Target, Hpt domain protein: MDDTDGKILDSEKGLSLVDNDGELYRLLLDTFLSDAKFDPESFGKLVSAGNRDGAASYIHALKGAGRQIGAERLAAAGQRLEDVLRGKAGGNVAALAGKVLTEYELASEAVRNFRL

Starting minibinder: SAYLRALEEIRQQVEALLAAIQRARRATRDGTPKGRALSQLIREAQALLRLIAIFRRDAGSYTPDLQGDNIRLLRSPRGFITRQFEAAIA

The two are predicted to dock like this:
């Protein structure tokens, strides 16, 4: 079954983490926009330098920020890339980073458009 | 636990910051841009204290990764409020 209408930002899940307090959820969303940036050049430099721990930590932080606001697609994409970087799975790092960038841009747009 | 100690350290810093902002607000005339900025920072500091209380209350339901994410999240708004307060009273 194809879920082409899946939510990029599951605001009900994000709200549940903060007792459905809309002002607290806005705080989480604003913190995401200000702090949880994905810069593919910065990430790429970590990978090309062989700094797998740094690259994995970079993605780990983004994954966590996404999970906290209900950006479950972004968190899932981040988890897949982190697993490869830590040697827990096989995969193409460049392709997975491209997926993370796409999901980050979608989540960020959803956050900017979100109204309670 | 280390998580609860980290939360308490952040809570104490935010409480001290809130008290300082409240003092500055009482010394500032109503209806001014400075007064409005300080009032907004009071609301933001109070919201951050509510979030810390939730994170503390629910500590047992978080994995260690989520606990780390929670602490990481709290650093940004605390720092933002501090910088905005310093700018407002400069």

All structures and binding effects described here were computed with a model, not measured.

The first candidate was A47G/D69N. In the binder, A47 on helix 2 only grazed target L24, while D69 on helix 3 lay against target G64 and Q68, with a salt bridge to R67 and a backbone hydrogen bond to Q68. The pair ranked worse than the start. G47 still grazed target L24, and N69 rested on target G64 and A65 and hydrogen-bonded to Q68. The missing salt bridge is a plausible cost, though glycine may also have loosened the helix.

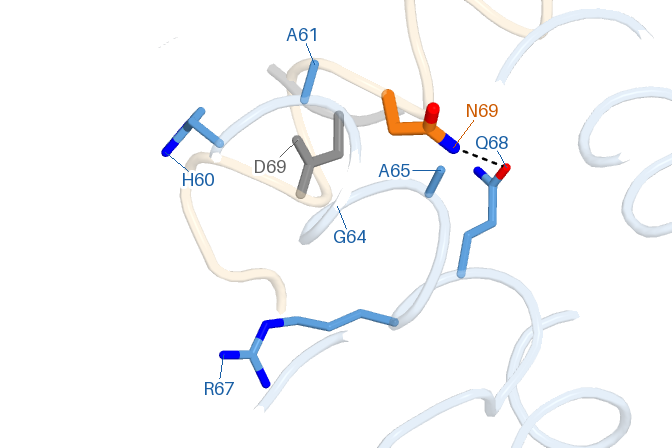
D69N beside target G64, R67 and Q68, with the old side chain gray, the new one orange and target residues blue. Only one of the repeated predictions is pictured each time, with dashes for its possible hydrogen bonds; the text follows the consensus of the predictions, so the two can differ.

L51Q replaced a helix 2 leucine that sat against target L24. Computed binding went down sharply, and the model could not place the binder reliably. A polar amide probably suits this hydrophobic patch poorly.

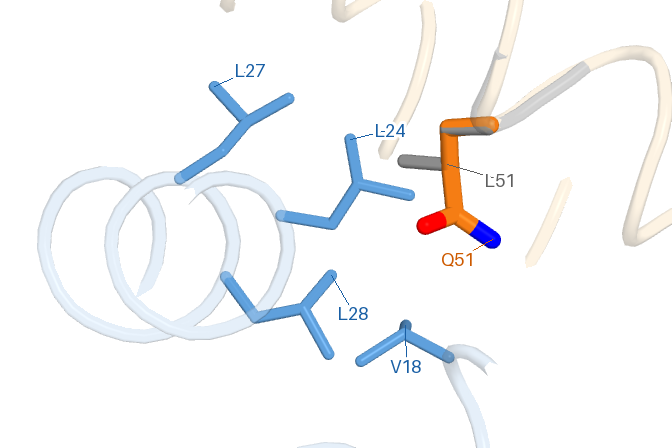
L51Q laid onto the earlier pose, near target V18, L24, L27 and L28.

L51I/L73K changed the same leucine along with binder L73, which nestled against target L28 and Q68. This was a far poorer predicted binder, with no dependable docking. Putting a charge beside target L28 looks costly, but the differently branched isoleucine could share the blame.

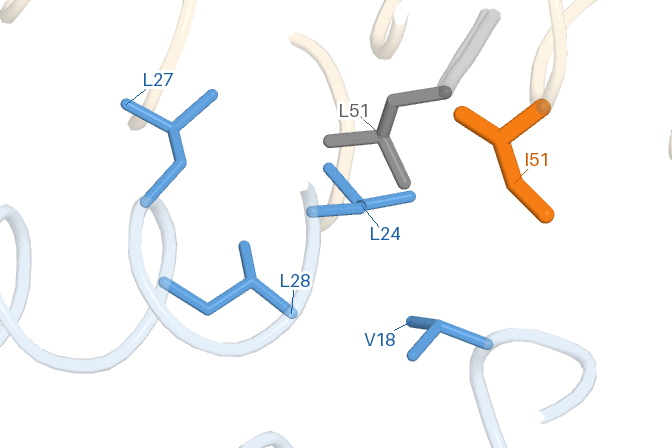
L51I with target V18, L24, L27 and L28.

N70H/S76P altered two hydrogen-bonding residues on helix 3: N70 reached target Q68, and S76 reached target D35. It ranked far worse. Both replacements made only glancing contact, and binder R72 came off target A61. The lost hydrogen bonds and a proline distorting the helix may each have mattered.

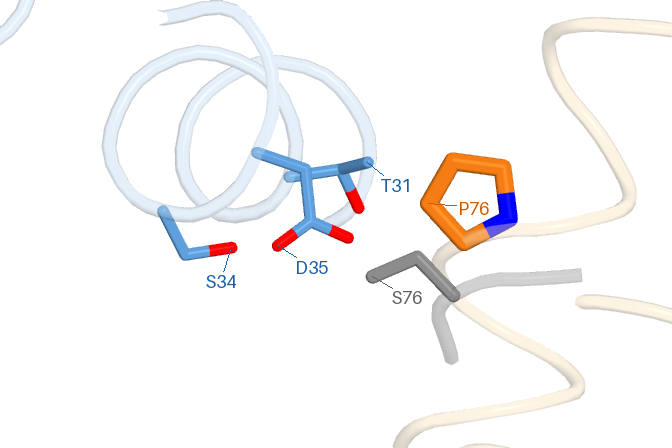
S76P with target T31, S34 and D35.

Next came N70I alone, at the asparagine that hydrogen-bonded to target Q68. The candidate was predicted to bind much more weakly and had no trustworthy placement. An isoleucine side chain cannot make that bond, which suggests the polar contact helped to position helix 3.

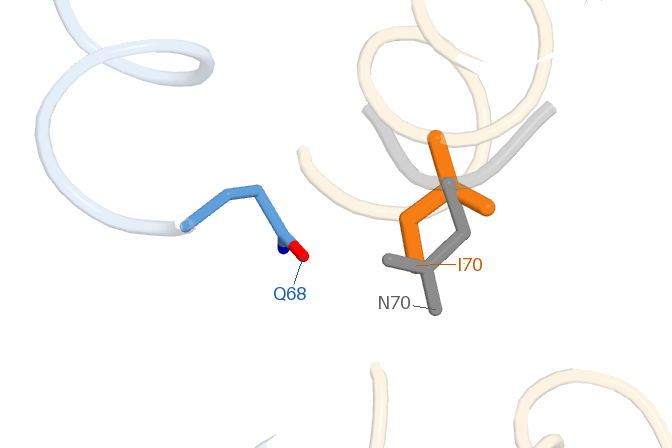
N70I with target Q68.

D69E lengthened the aspartate that paired with target R67 and lay against G64 and Q68. Computed binding went down. E69 merely brushed target H60, G64 and R67, and the binder shifted. Its E44 and A47 settled onto target L27 and L24, but its R50 lost target E23 and its N70 lost target Q68. Keeping the charge was apparently not enough without aspartate's shorter reach.

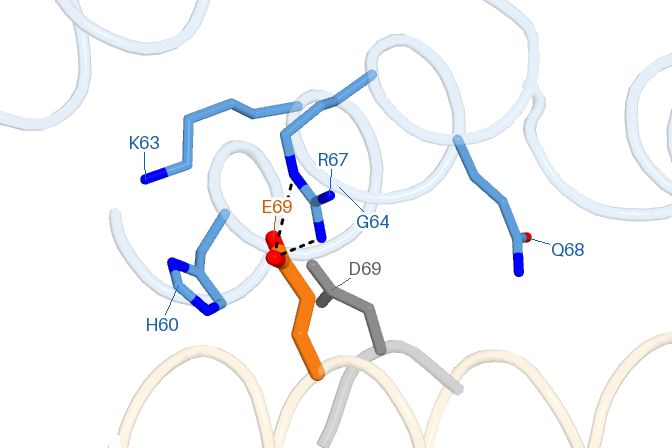
D69E with target H60, G64, R67 and Q68.

In L48T/S76D, binder L48 had scarcely reached target L27, while S76 had hydrogen-bonded to target D35. The result was expected to be a much weaker binder. T48 stayed peripheral, but D76 pressed against target D35, the pose moved, and binder P77 left target L27. Repulsion between the two carboxylates is the likeliest cause, although S76D was not tested alone.

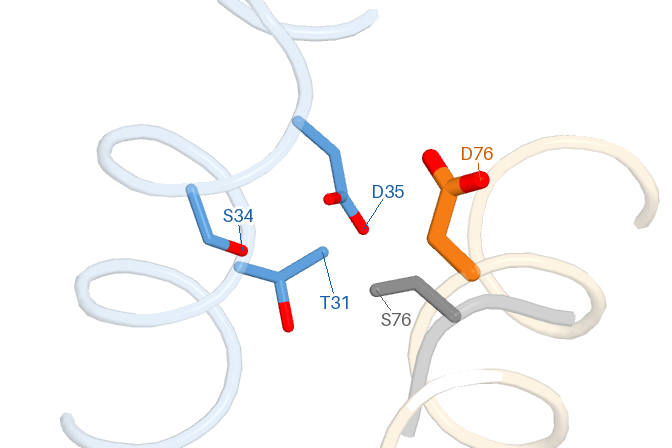
S76D with target T31, S34 and D35.

R50T removed a helix 2 arginine that formed salt bridges with target D21 and E23 and leaned on L24. It ranked far worse, and no convincing complex emerged. Threonine presumably lacks both the length and the charge to engage that acidic pair.

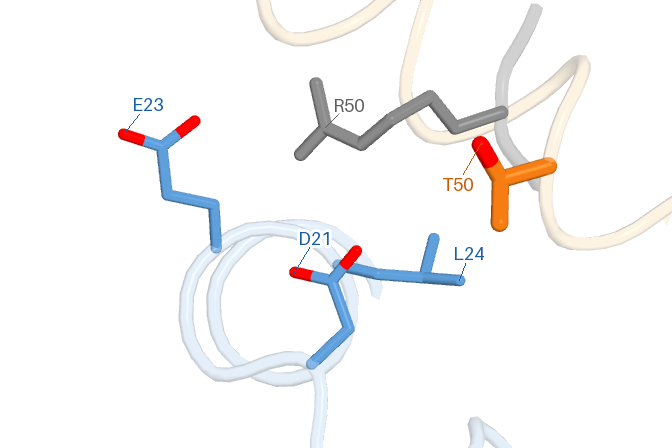
R50T with target D21, E23 and L24.

Q13E/K34R changed positions on binder helices 1 and 2 that had no consistent contact with the target. It was a better predicted binder and became the incumbent, so both mutations were carried forward. Neither new residue engaged the target steadily. Elsewhere, binder R43 gained a salt bridge to target E23, and binder E44 met target L27, close to the like-charged D30. Binder D58 moved away from target D19, while binder D69 lost its contact with target G64 and its backbone bond to Q68. These rearrangements may have helped overall, but the contacts do not explain how either mutation produced them.

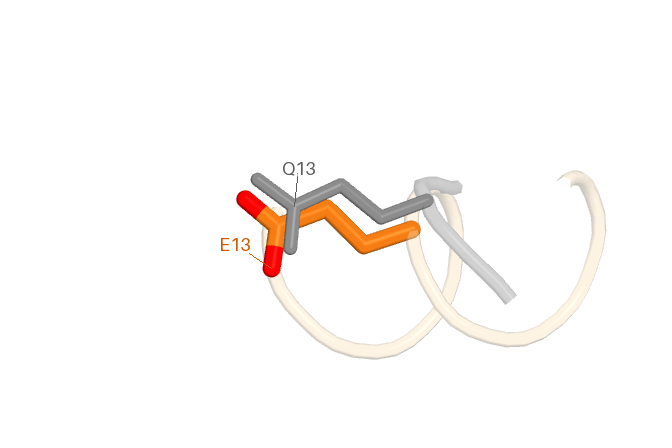
Q13E, with no target residue close enough to draw.

In the new incumbent, A47 rested on target L24, and R83 on helix 3 made a hydrogen bond to target S34 and a salt bridge to D35. With A47E/R83H, computed binding fell steeply and the docking became uncertain. Glutamate may be too large and too negative beside target L24 and E23, and histidine is a short, mostly neutral substitute for arginine.

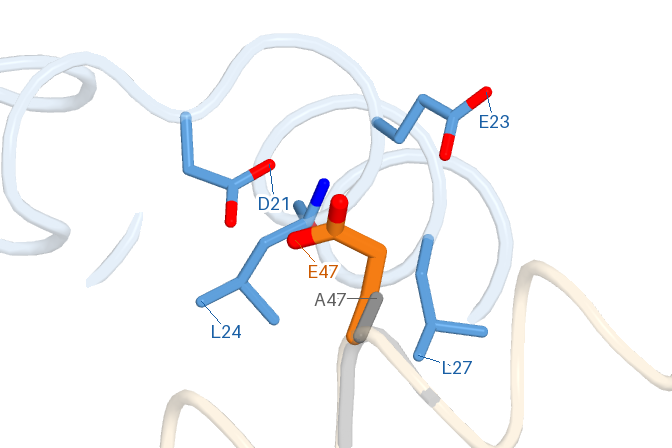
A47E laid onto the earlier pose, near target D21, E23, L24 and L27.

L48V/R83Y changed the leucine skimming target L27 and the arginine holding target S34 and D35. This candidate ranked worse. V48 remained marginal, and Y83 found no steady partner. Binder L66 and D69 gained contacts around target R67, but binder R43 and E44 let go of target E23 and L27. Losing the arginine's polar contacts seems the more likely cause.

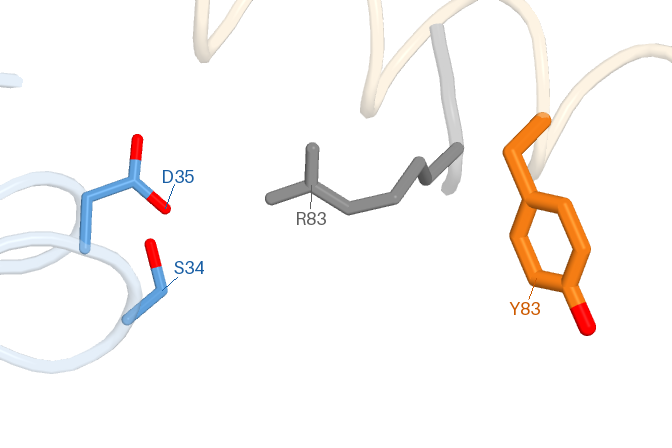
R83Y with target S34 and D35.

R83L changed only that arginine, the partner of target S34 and D35. It was predicted to bind more weakly. L83 had no lasting contact, and binder R43 and E44 again disengaged, although binder D69 and N70 regained hydrogen bonds to target Q68. This single mutation supports the idea that position 83 needs a long, positive side chain.

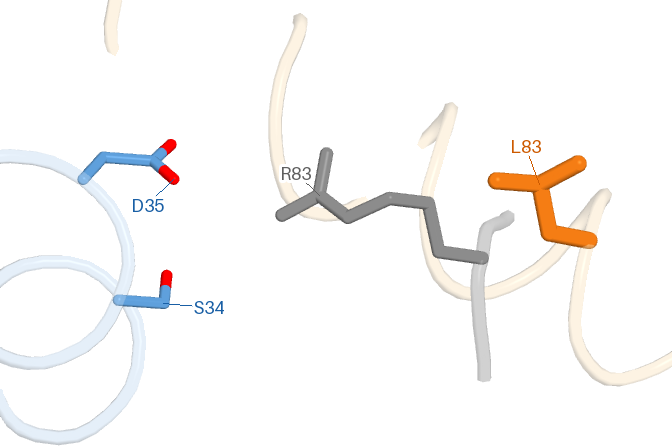
R83L with target S34 and D35.

P77V replaced a helix 3 proline lying against target L27 and T31. Computed binding went up, and the mutation joined the incumbent. V77 touched the same two residues, while binder D69 and N70 recovered hydrogen bonds to target Q68 and binder R72 returned to target A61. D69 gave up a hydrogen bond to target H60. Valine keeps a small hydrophobic side chain and supplies the backbone NH that proline lacks, so it may have let the helix seat better.

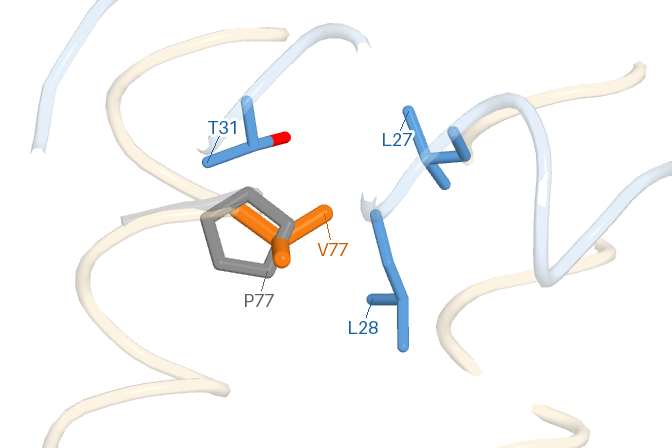
P77V with target L27, L28 and T31.

L51S returned to the leucine covering target L24. Against the updated incumbent it was a far poorer predicted binder, without a well-defined bound position. As with glutamine, the likely problem was the loss of hydrophobic contact.

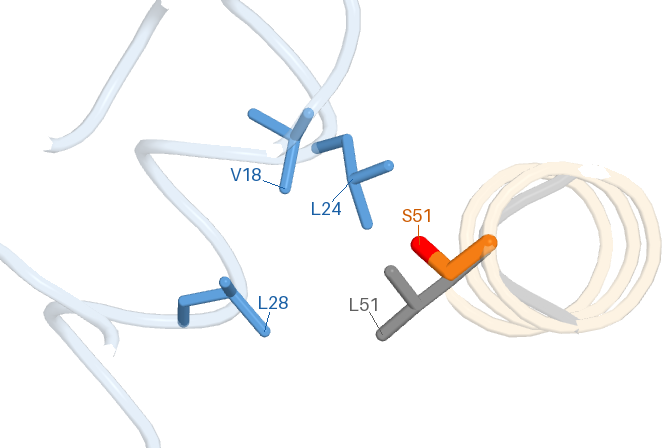
L51S laid onto the earlier pose, near target V18, L24 and L28.

Q67E added a charge at a helix 3 position with no regular target partner. It ranked about the same and was not kept. E67 also had no steady contact, which probably explains the indifference.

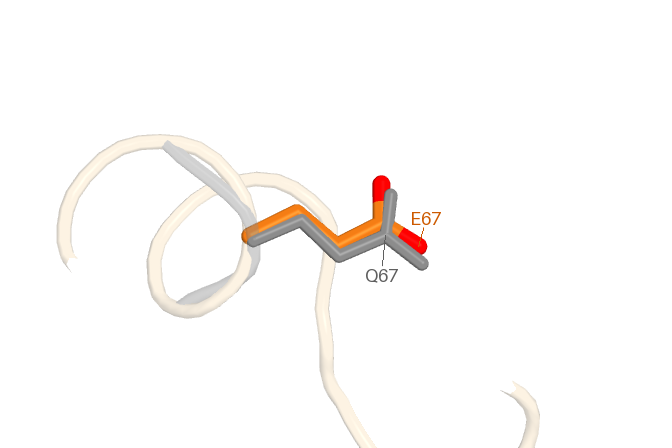
Q67E, with no target residue near enough to show.

E44R reversed the charge of a helix 2 residue that lay on target L27, near D30. Predicted binding was essentially unchanged, and the incumbent stayed. R44 kept the contact with target L27 and formed a salt bridge to D30. The contacts do not explain why turning a repulsion into an attraction earned nothing, though exposed ion pairs often contribute little.

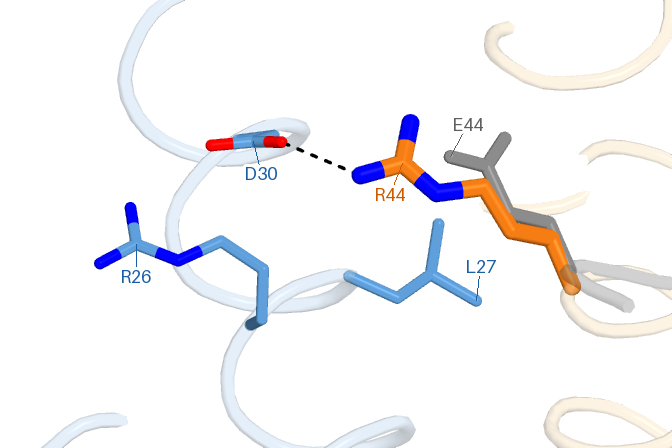
E44R with target R26, L27 and D30.

In R72Q/S76G, binder R72 had rested on target A61, while S76 by now only grazed target T31 and D35. The pair was expected to be a weaker binder. Q72 just brushed target H60 and A61, and G76 stayed marginal. Binder D69 gained a hydrogen bond to target H60, but binder R83 lost its own to target S34. Reduced packing, a more flexible helix or both could be responsible.

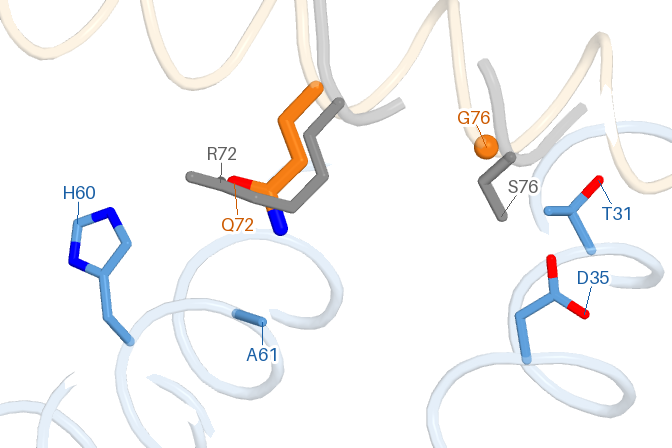
R72Q/S76G with target T31, D35, H60 and A61.

L51I/D69N changed the leucine on target L24 and the aspartate linked to target R67 and Q68. It ranked worse. I51 touched target V18 and L24, and N69 lay against target Q68 without the salt bridge. Binder F55 picked up target L17, while binder R43, A47 and R72 lost contacts. Isoleucine could evidently occupy the patch in the model, which casts suspicion on L73K in the earlier pairing, but neither mutation here was isolated.

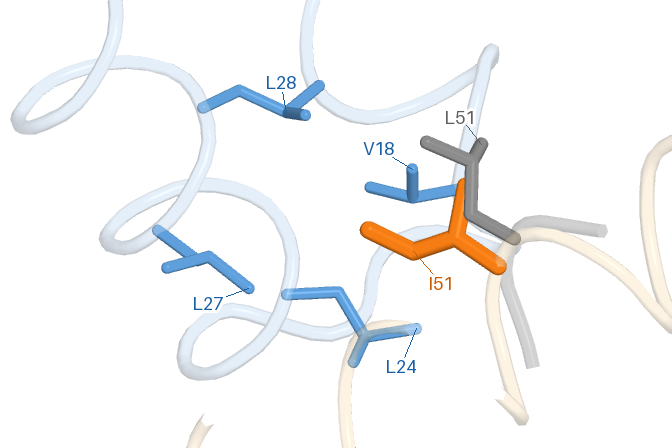
L51I with target V18, L24, L27 and L28.

E44P/I54F altered two helix 2 residues: E44, on target L27 near D30, and I54, against target loop residues V18 and D19. Computed binding dropped a long way. Both replacements kept their packing partners, and binder L51 even gained target V18, so the contacts do not account for the fall. Helix strain from proline or crowding by the aromatic ring are possibilities.

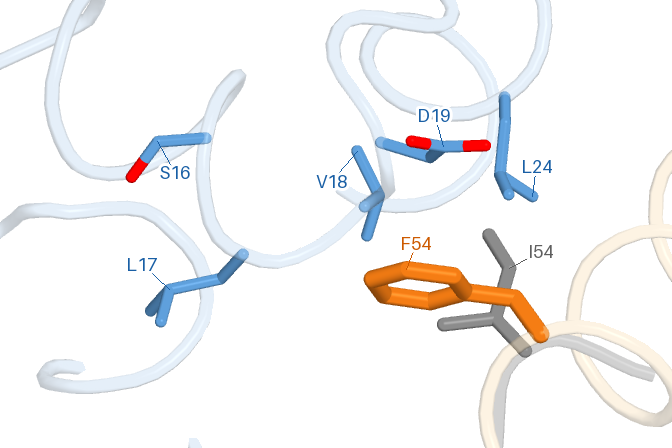
I54F with target L17, V18, D19 and L24.

The best design overall was Q13E/K34R/P77V, a far better predicted binder than the start, with a confidently modelled interface.

Final sequence: SAYLRALEEIRQEVEALLAAIQRARRATRDGTPRGRALSQLIREAQALLRLIAIFRRDAGSYTPDLQGDNIRLLRSVRGFITRQFEAAIA

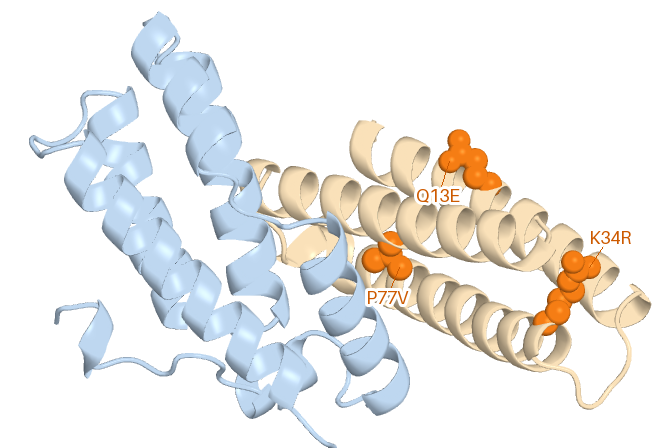
The final complex, with the target pale blue, the binder pale orange and the side chains changed from the start as orange spheres.

For this target, the predictions favor a hydrophobic center flanked by polar contacts, all presented by binder helices 2 and 3. In the center, a small A47 and nonpolar L51, I54, L73, V77, F80 and I81 cover target V18, L24, L27, L28 and T31, with the clearest evidence for leucine at 51. Around it, the favored arrangement has binder R43, R50 and R57 facing target D19, D21 and E23, and binder R83 reaching target S34 and D35. Single mutations support the arginines at 50 and 83, a short acid at 69 for target R67, and a hydrogen-bonding asparagine at 70 for target Q68.

The predictions disfavor polar residues at binder position 51. On the weaker evidence of paired mutations, they also argue against acids at 47 or 76, lysine at 73, and new glycines or prolines in the interface helices.